# Nanobody mutants against a bacterial DUF5615 protein

The target is a bacterial DUF5615 domain-containing protein.

Target sequence: MSLQFLIDENLSNQYCIQLLRRSPQLVVHAIGQEGVPGYGAPDPEILRWCEDNDFVLVTEDRRSMPGHLEAHLAAGGHVPGILTLRPWASMGEVIEELLLLADVAVPDDLRDQLVFIPV

Starting nanobody, numbered sequentially along the chain: QWQLVESGGGLVQAGGSLRLSCTASGRISPFDPMGWYRQTAGNEREWVAYITFSGRTDYADSVKGRFTISRDNAKNTVYLQMNSLKPEDTAVYYCAAENPSIYGPSSPGNVVSWGQGTPVTVSS

Predicted structure:
Amino acid sequence: MSLQFLIDENLSNQYCIQLLRRSPQLVVHAIGQEGVPGYGAPDPEILRWCEDNDFVLVTEDRRSMPGHLEAHLAAGGHVPGILTLRPWASMGEVIEELLLLADVAVPDDLRDQLVFIPV
Amino acid sequence: QWQLVESGGGLVQAGGSLRLSCTASGRISPFDPMGWYRQTAGNEREWVAYITFSGRTDYADSVKGRFTISRDNAKNTVYLQMNSLKPEDTAVYYCAAENPSIYGPSSPGNVVSWGQGTPVTVSS
């Protein structure tokens, strides 16, 4: 069982493209695709969708996302996890990290956590 | 519930080498950086080195160039190779698992799990 990723709307469309090129079996979607939250969806709605569908959210939002996670958990919700990009991270470093985590991580490793990547 | 067990400490002459090992009793999460800290009597534990699952490392200035941290993920084991040892390296050395949700430099407050410690004495 491997992690599934939802790419936040503010990240380059190249993240999904490059991840799938490297690992065609990976389940990765981007905000705005059919069947996932649309562009502009508020963070609380995104977290509920991630919980319902078992997606790890990948985002640049270091400032407001911790508060949204806290509120979601306090309301009795859960998340498969949130990966927040470090400000100095290159796309290549992030892609390598996501590929590694998809290969080796299990759901319990990240459940209900927000972790900065690269670790 | 997993535990960290250190080994490899002992007495060594200045200029000598020691290799510390730290084995986890269970699986280490790929999100949990691993590290080494050390403590002298009457002082707080100080950070020595860390290593991530992917092998990214960093070192305290006082040991850089002399100590090397490495890991064997299949064995859930982290190593600290200590070369060119000095009397000021004398301490109890602790293996540590760090909290991956903390944004900032390594410090004892980042640690979620400690080993029991292995004493290292460097004689002049």
């Amino acid at each position: 069982m491997s992690l599934q990723f939802l790419i936040d709307e503010n990240l380059s469309n190249q993240y999904c493209i490059q991840l799938l090129r490297r690992s065609p079996q990976l389940v990765v979607h981007a905000i705005g695709q059919e069947g996932v939250p649309g562009y502009g969806a508020p963070d609380p709605e995104i977290l509920r969708w991630c919980e319902d569908n078992d997606f790890v959210l990948v985002t640049e939002d270091r400032r407001s996302m911790p508060g949204h996670l806290e509120a979601h958990l306090a309301a009795g919700g859960h998340v498969p996890g949130i990966l927040t990009l470090r400000p100095w991270a290159s796309m290549g470093e992030v892609i390598e990290e996501l590929l590694l985590l998809a290969d080796v991580a299990v759901p319990d490793d990240l459940r209900d956590q927000l972790v900065f990547i690269p670790v | 519930q997993w535990q960290l067990v250190e080994s490899g400490g002992g007495l060594v002459q200045a200029g000598g080498s020691l290799r510390l090992s730290c084995t986890a009793s269970g699986r280490i999460s790929p999100f949990d950086p691993m590290g080494w800290y050390r403590q002298t009597a009457g002082n707080e534990r100080e950070w020595v080195a860390y290593i991530t699952f992917s092998g990214r490392t960093d070192y305290a200035d006082s040991v850089k160039g002399r100590f090397t941290i490495s890991r064997d993920n299949a064995k859930n084991t982290v190593y600290l190779q200590m070369n060119s040892l000095k009397p000021e390296d004398t301490a109890v050395y602790y293996c540590a698992a760090e909290n991956p949700s903390i944004y900032g430099p390594s410090s004892p407050g980042n640690v979620v799990s400690w080993g029991q410690g292995t004493p290292v004495t460097v004689s002049s």

All structures and effects on binding described here are computed rather than measured.

## 1. Asn99Gln

Asn99Gln, in CDR3, is predicted to be neutral relative to the starting nanobody, which remains the reference (the best design so far). Neither amide makes a lasting contact with the target, which probably explains why an extra methylene group matters so little.

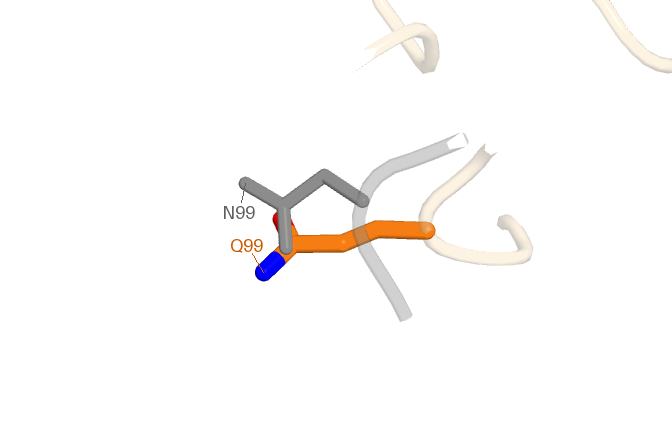
Asn99Gln, with the old side chain gray and the new one orange; target residues, blue in other close-ups, are too distant to appear. Here and below, any dashes link polar atoms that lie close in one sampled model; the discussion ignores those that don't recur across predictions.

## 2. Arg27Met

With Arg27Met in CDR1, the mutant comes out far behind in the prediction. In the reference, Arg27 forms a salt bridge with target Asp109 and a hydrogen bond to the backbone of target Val104. Methionine is also long and flexible, but it has neither a charge nor a side-chain donor. Losing these polar anchors is the likely reason the mutant cannot be placed reliably on the target.

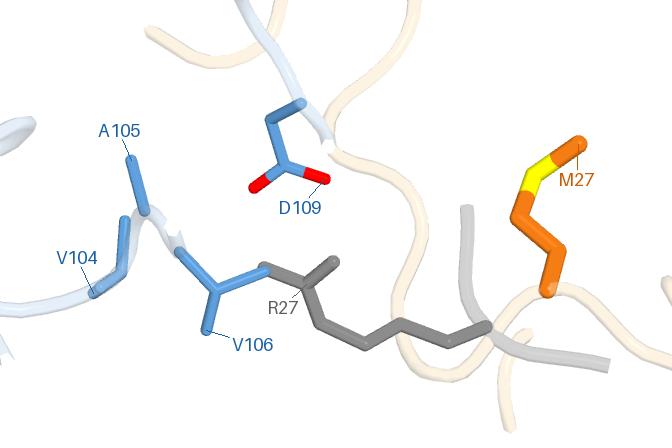
Arg27Met overlaid on the reference pose, beside target Val104, Ala105, Val106 and Asp109.

## 3. Pro33Ala and Arg56Thr

Pro33Ala in CDR1 and Arg56Thr in CDR2 are together predicted to be harmless, and the reference stays. Both positions let go of target Val119, which the proline rests against and whose backbone the arginine hydrogen-bonds. Threonine also removes a positive charge near target Arg86.

The nanobody shifts: its Pro100 moves from target Val115 to Val119, and the backbones of its Ser101 and Ile102 gain hydrogen bonds to target Arg86. These gains and losses may roughly cancel.

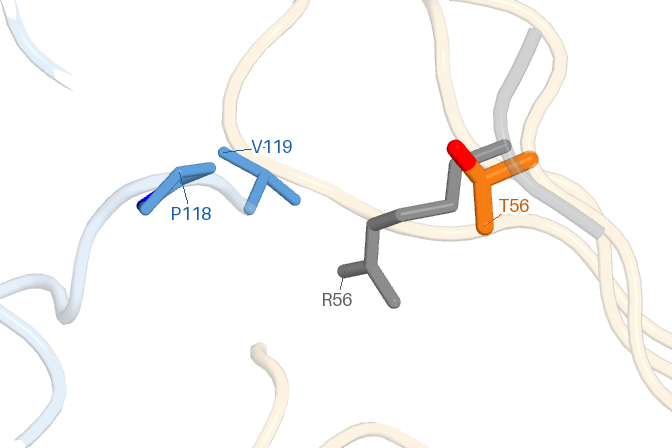
Arg56Thr with target Pro118 and Val119.

## 4. Pro30Ala

Pro30Ala is predicted to be strongly deleterious. This CDR1 proline sits against target Leu101, Val104 and Ala105, and with alanine no dependable binding mode emerges. The ring probably supplies both nonpolar contact and a backbone restraint that shapes the loop.

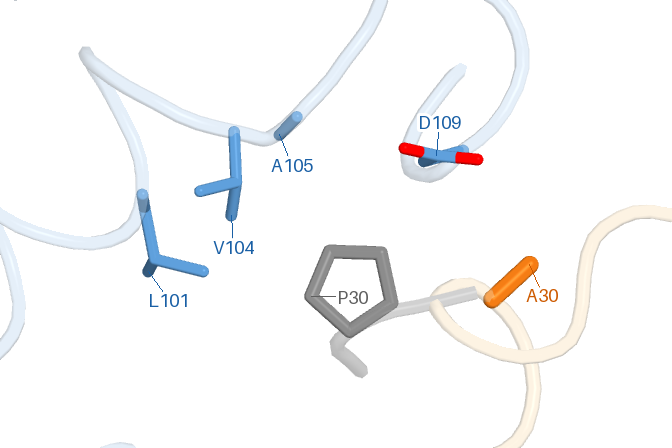
Pro30Ala on the reference pose, with target Leu101, Val104, Ala105 and Asp109.

## 5. Arg27Tyr and Phe31Trp

Combining Arg27Tyr and Phe31Trp puts the mutant far behind in the prediction. In the reference, CDR1's Phe31 nestles among target Leu83, Leu101, Ala105, Asp109, Leu110 and Val115, a mostly hydrophobic pocket. Tryptophan may be too bulky for it, and tyrosine cannot replace the arginine's salt bridge to target Asp109. The mutant's placement is uncertain, and either mutation could be responsible.

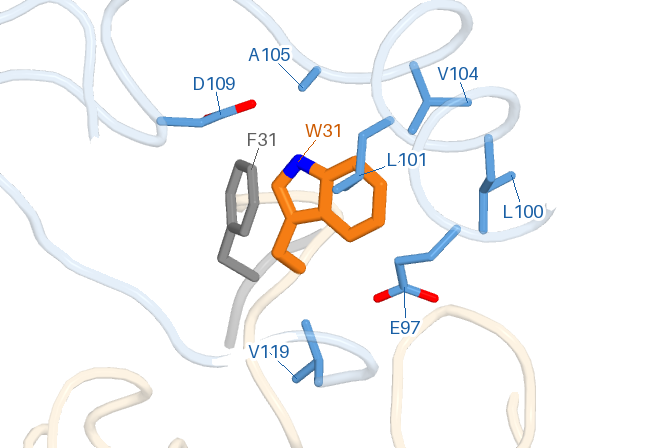
Phe31Trp superimposed on the reference pose, near target Leu100, Leu101, Val104, Ala105 and Asp109.

## 6. Phe31Arg and Pro100Asn

The pair Phe31Arg and Pro100Asn is predicted to be very harmful. Arginine brings a charge to the position that fills the hydrophobic pocket, while asparagine replaces a CDR3 proline lying against target Val115. No convincing complex forms in the model, plausibly because polar groups are costly to bury against these nonpolar surfaces.

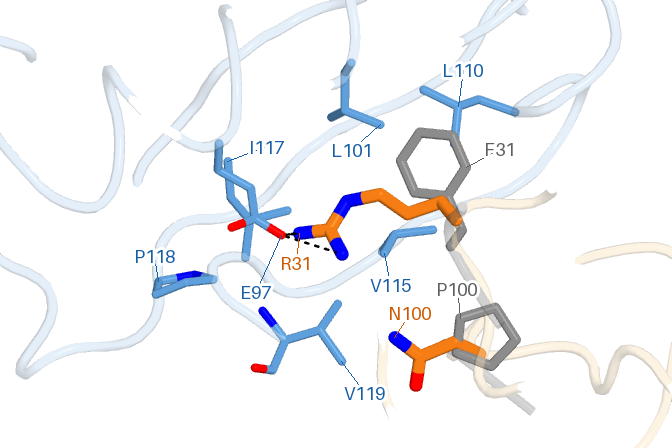
Phe31Arg and Pro100Asn, with target residues including Leu101, Leu110, Val115 and Val119.

## 7. Arg27Phe and Phe31Trp

The mutant carrying Arg27Phe and Phe31Trp falls far behind in the prediction, without a well-defined orientation on the target. Phenylalanine can make neither of the arginine's polar contacts, and tryptophan may again crowd the pocket. Since Arg27Met alone is already very damaging in the prediction, this pair says little about tryptophan itself.

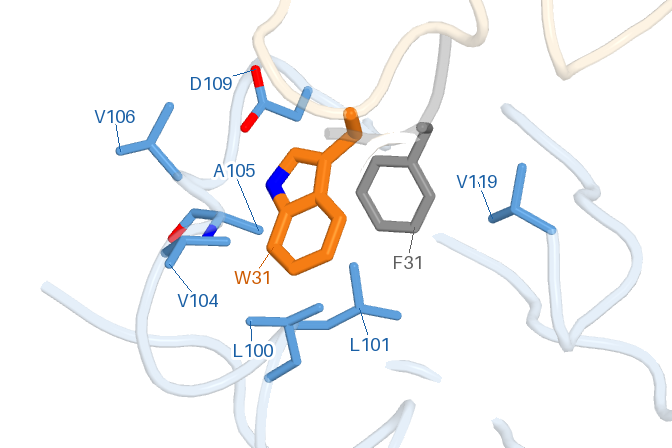
Phe31Trp placed on the reference pose, near target Leu101, Val104, Ala105, Val106 and Asp109.

## 8. Phe31Tyr and Pro33Gly

Together, Phe31Tyr and Pro33Gly are predicted to be highly deleterious. Tyrosine adds a hydroxyl that may lack a partner in the pocket. Glycine removes the ring that touches target Val119 and could loosen CDR1. The modelled complex is too uncertain to separate these explanations.

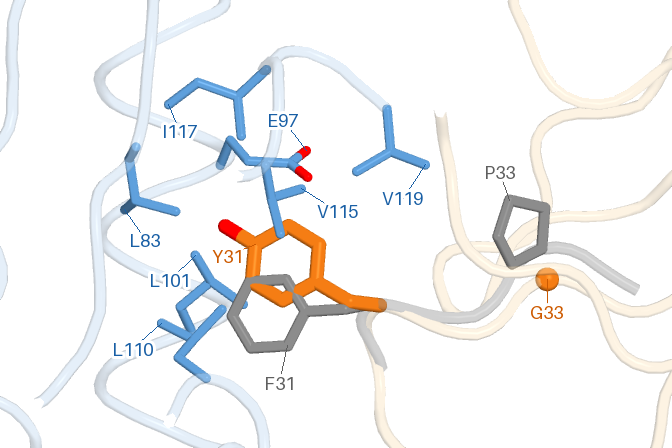
Phe31Tyr and Pro33Gly, with target Leu83, Leu101, Leu110, Val115 and Val119.

## 9. Asp32Tyr and Ser106Gly

With Asp32Tyr in CDR1 and Ser106Gly in CDR3, the mutant comes out ahead in the prediction and becomes the reference. Tyrosine hydrogen-bonds to target Gln113, whereas aspartate has no stable partner. Binder position 106 makes no lasting contact before or after.

Elsewhere in CDR3, the backbones of Ser101 and Ile102 gain hydrogen bonds to target Arg86, Ile102 meets target Pro87, and Pro100 leaves target Val115. Glycine may help the loop settle this way, but neither mutation can be credited alone.

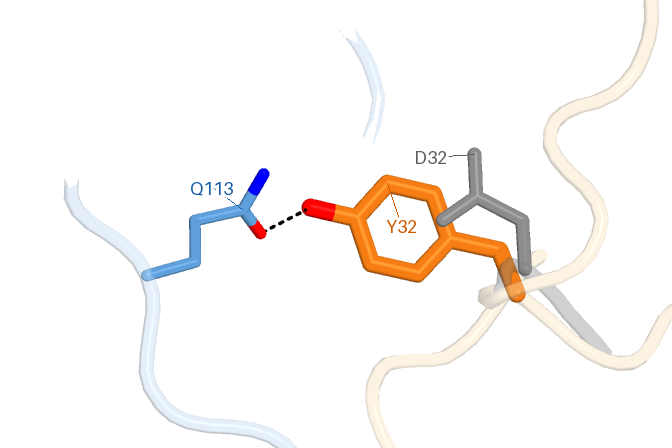
Asp32Tyr with target Gln113.

## 10. Ser29Arg and Gly104Gln

Adding Ser29Arg and Gly104Gln to the new reference is predicted to be severely harmful. In CDR1, arginine lies against target Asp109, which serine only grazes. In CDR3, glutamine loses glycine's faint contact with target Arg86.

The effects spread. Binder Phe31 loses target Leu83 and Ala105, and binder Ser101 trades its bond to target Arg86 for one to the backbone of target Leu114. Binder Tyr103 gains a backbone hydrogen bond to target Arg86 and contact with target Pro87. Poorer seating of Phe31 may outweigh the new contacts.

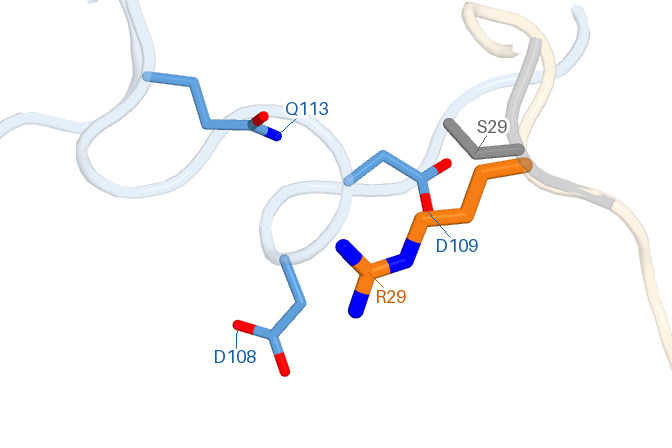
Ser29Arg with target Asp108, Asp109 and Gln113.

## 11. Ser29Tyr and Gly104Gln

Ser29Tyr with Gly104Gln lands far behind in the prediction. The original serine and glycine only brush target Asp109 and Arg86, respectively, yet the mutant has no reliable placement. One or both sites may need a small residue for reasons of space or loop geometry. Gly104Gln is shared with the previous mutant, making it a suspect without isolating it.

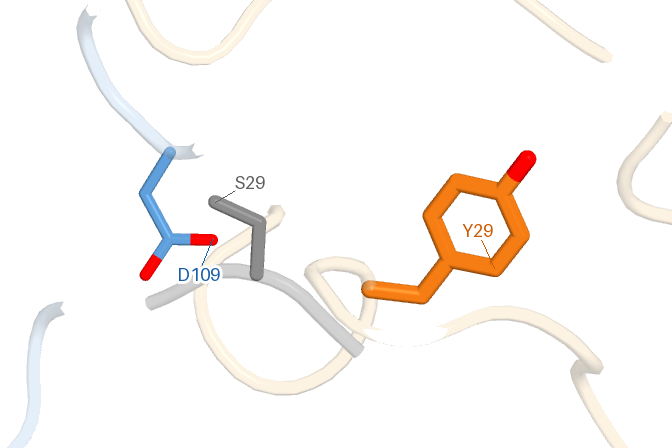
Ser29Tyr overlaid on the reference pose, beside target Asp109.

## 12. Tyr32Gln and Ser101Gly

Tyr32Gln and Ser101Gly are jointly predicted to be beneficial, and both enter the reference. Glutamine gives up the hydrogen bond to target Gln113, so that bond appears dispensable. Glycine keeps the hydrogen bond to target Arg86, which uses the binder's backbone and needs no side chain. The contacts do not explain the gain.

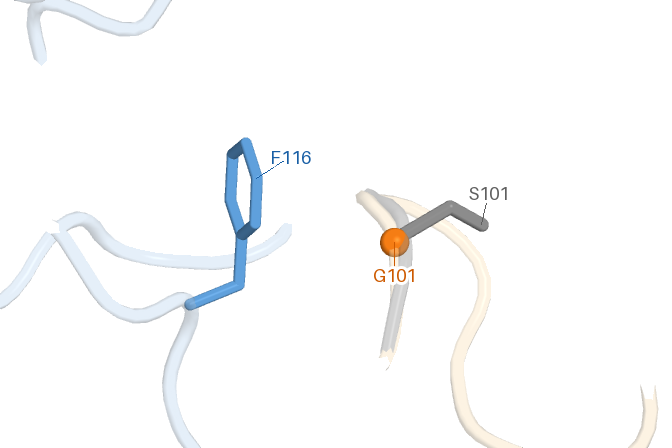
Ser101Gly with target Phe116.

## 13. Tyr103Glu

Tyr103Glu, in CDR3, comes out ahead in the prediction and is carried forward. Tyrosine skims target Arg86 and Trp88, while glutamate keeps only the light contact with Arg86. No salt bridge appears, but a negative charge near that arginine may offer a favorable attraction at longer range.

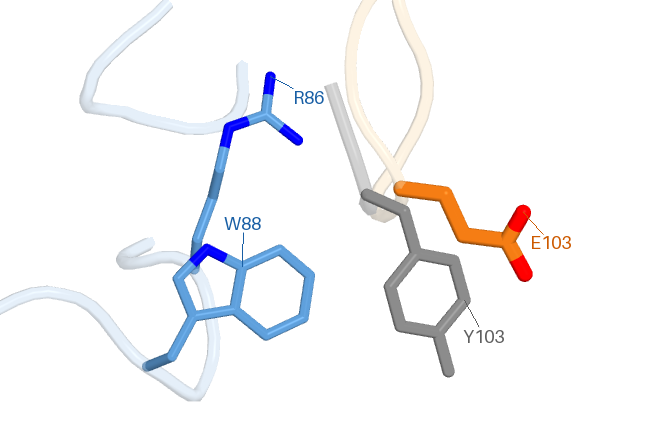
Tyr103Glu with target Arg86 and Trp88.

## 14. Pro30Ile and Gly104Asp

The combination of Pro30Ile and Gly104Asp is predicted to be strongly deleterious. In the reference, Pro30 fits against target Leu101, Val104, Ala105 and Asp109, whereas the mutant has no trustworthy pose. Isoleucine is hydrophobic but lacks proline's shape and backbone restraint. Aspartate might suit nearby target Arg86 in charge, yet it sacrifices glycine's backbone freedom. Either change could account for the loss.

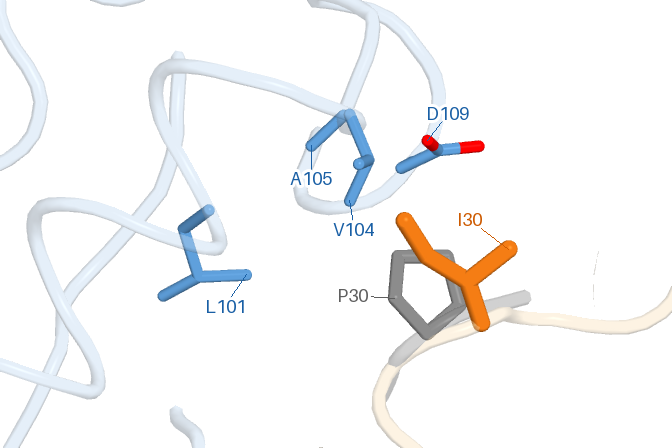
Pro30Ile with target Leu101, Val104, Ala105 and Asp109.

## 15. Phe31Arg and Gly104Gln

Phe31Arg plus Gly104Gln leaves the mutant far behind in the prediction, with its position on the target unresolved. Arginine probably suits the nonpolar pocket poorly, and glutamine may disturb CDR3 near target Arg86. Both mutations occur in earlier unfavorable pairs, so their shares remain unknown.

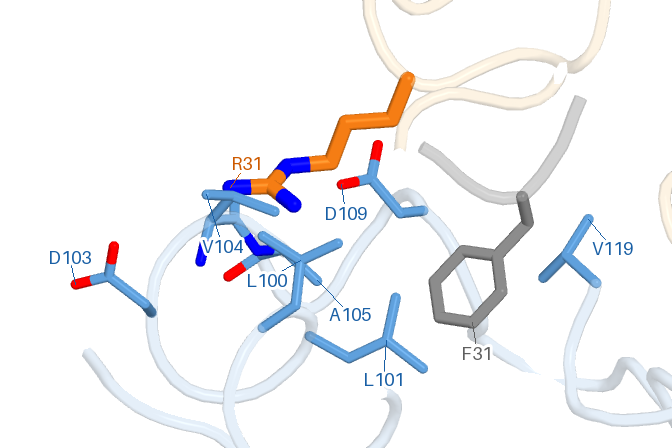
Phe31Arg on the reference pose, near target Leu100, Leu101, Asp103, Val104 and Asp109.

## 16. Phe31Leu and Pro33Ala

Phe31Leu with Pro33Ala is predicted to be neutral, leaving the reference unchanged. Leucine keeps contact with target Leu101, Asp109, Leu110 and Val115 but no longer reaches Leu83 or Ala105. Alanine releases target Val119, which binder Pro100 and Pro105 now touch, and binder Arg27 adds contact with target Val106. A smaller hydrophobic residue thus seems acceptable in the pocket, perhaps helped by these compensating contacts.

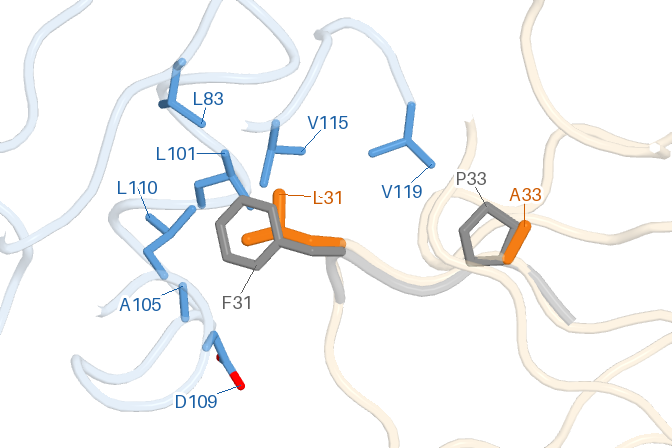
Phe31Leu and Pro33Ala, with target Leu83, Leu101, Leu110, Val115 and Val119.

## The best design and what the target favors

Mutant 13 is the best overall. It carries Asp32Gln, Ser101Gly, Tyr103Glu and Ser106Gly, comes out far ahead of the start in the prediction, and has a confidently modelled interface.

Final sequence: QWQLVESGGGLVQAGGSLRLSCTASGRISPFQPMGWYRQTAGNEREWVAYITFSGRTDYADSVKGRFTISRDNAKNTVYLQMNSLKPEDTAVYYCAAENPGIEGPGSPGNVVSWGQGTPVTVSS

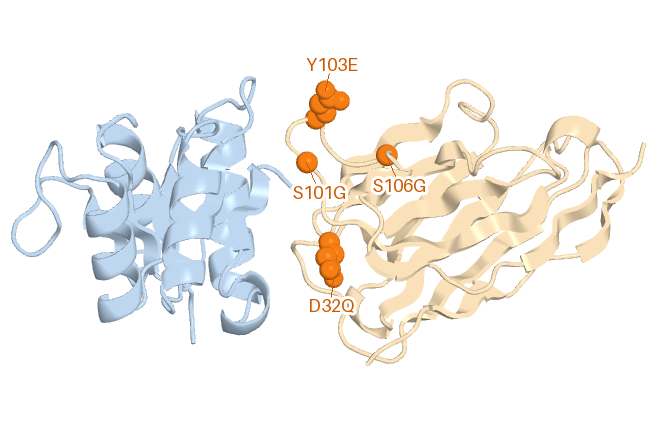
The final complex, with the target pale blue, the nanobody pale orange and side chains that differ from the start as orange spheres.

The predictions favor a CDR1 anchored by three residues: arginine at 27 for target Asp109 and the Val104 backbone, proline at 30 against target Leu101, Val104 and Ala105, and a hydrophobic side chain at 31, either phenylalanine or, alongside Ala33, leucine. In CDR2, Phe53 covers target Leu100 and Val104, though no mutant tests it. Binder Pro33 and Arg56 hold target Val119 but appear replaceable.

In CDR3, the predictions favor backbone hydrogen bonds from Gly101 and Ile102 to target Arg86, with the isoleucine resting on target Arg62, Pro87 and Phe116, and an acidic residue nearby at binder position 103.

They disfavor removing the binder's Arg27 charge or Pro30 ring. Larger or more polar residues at 31, bulky residues at 29 and replacements for Gly104 also look best avoided, although that evidence comes entirely from double mutants.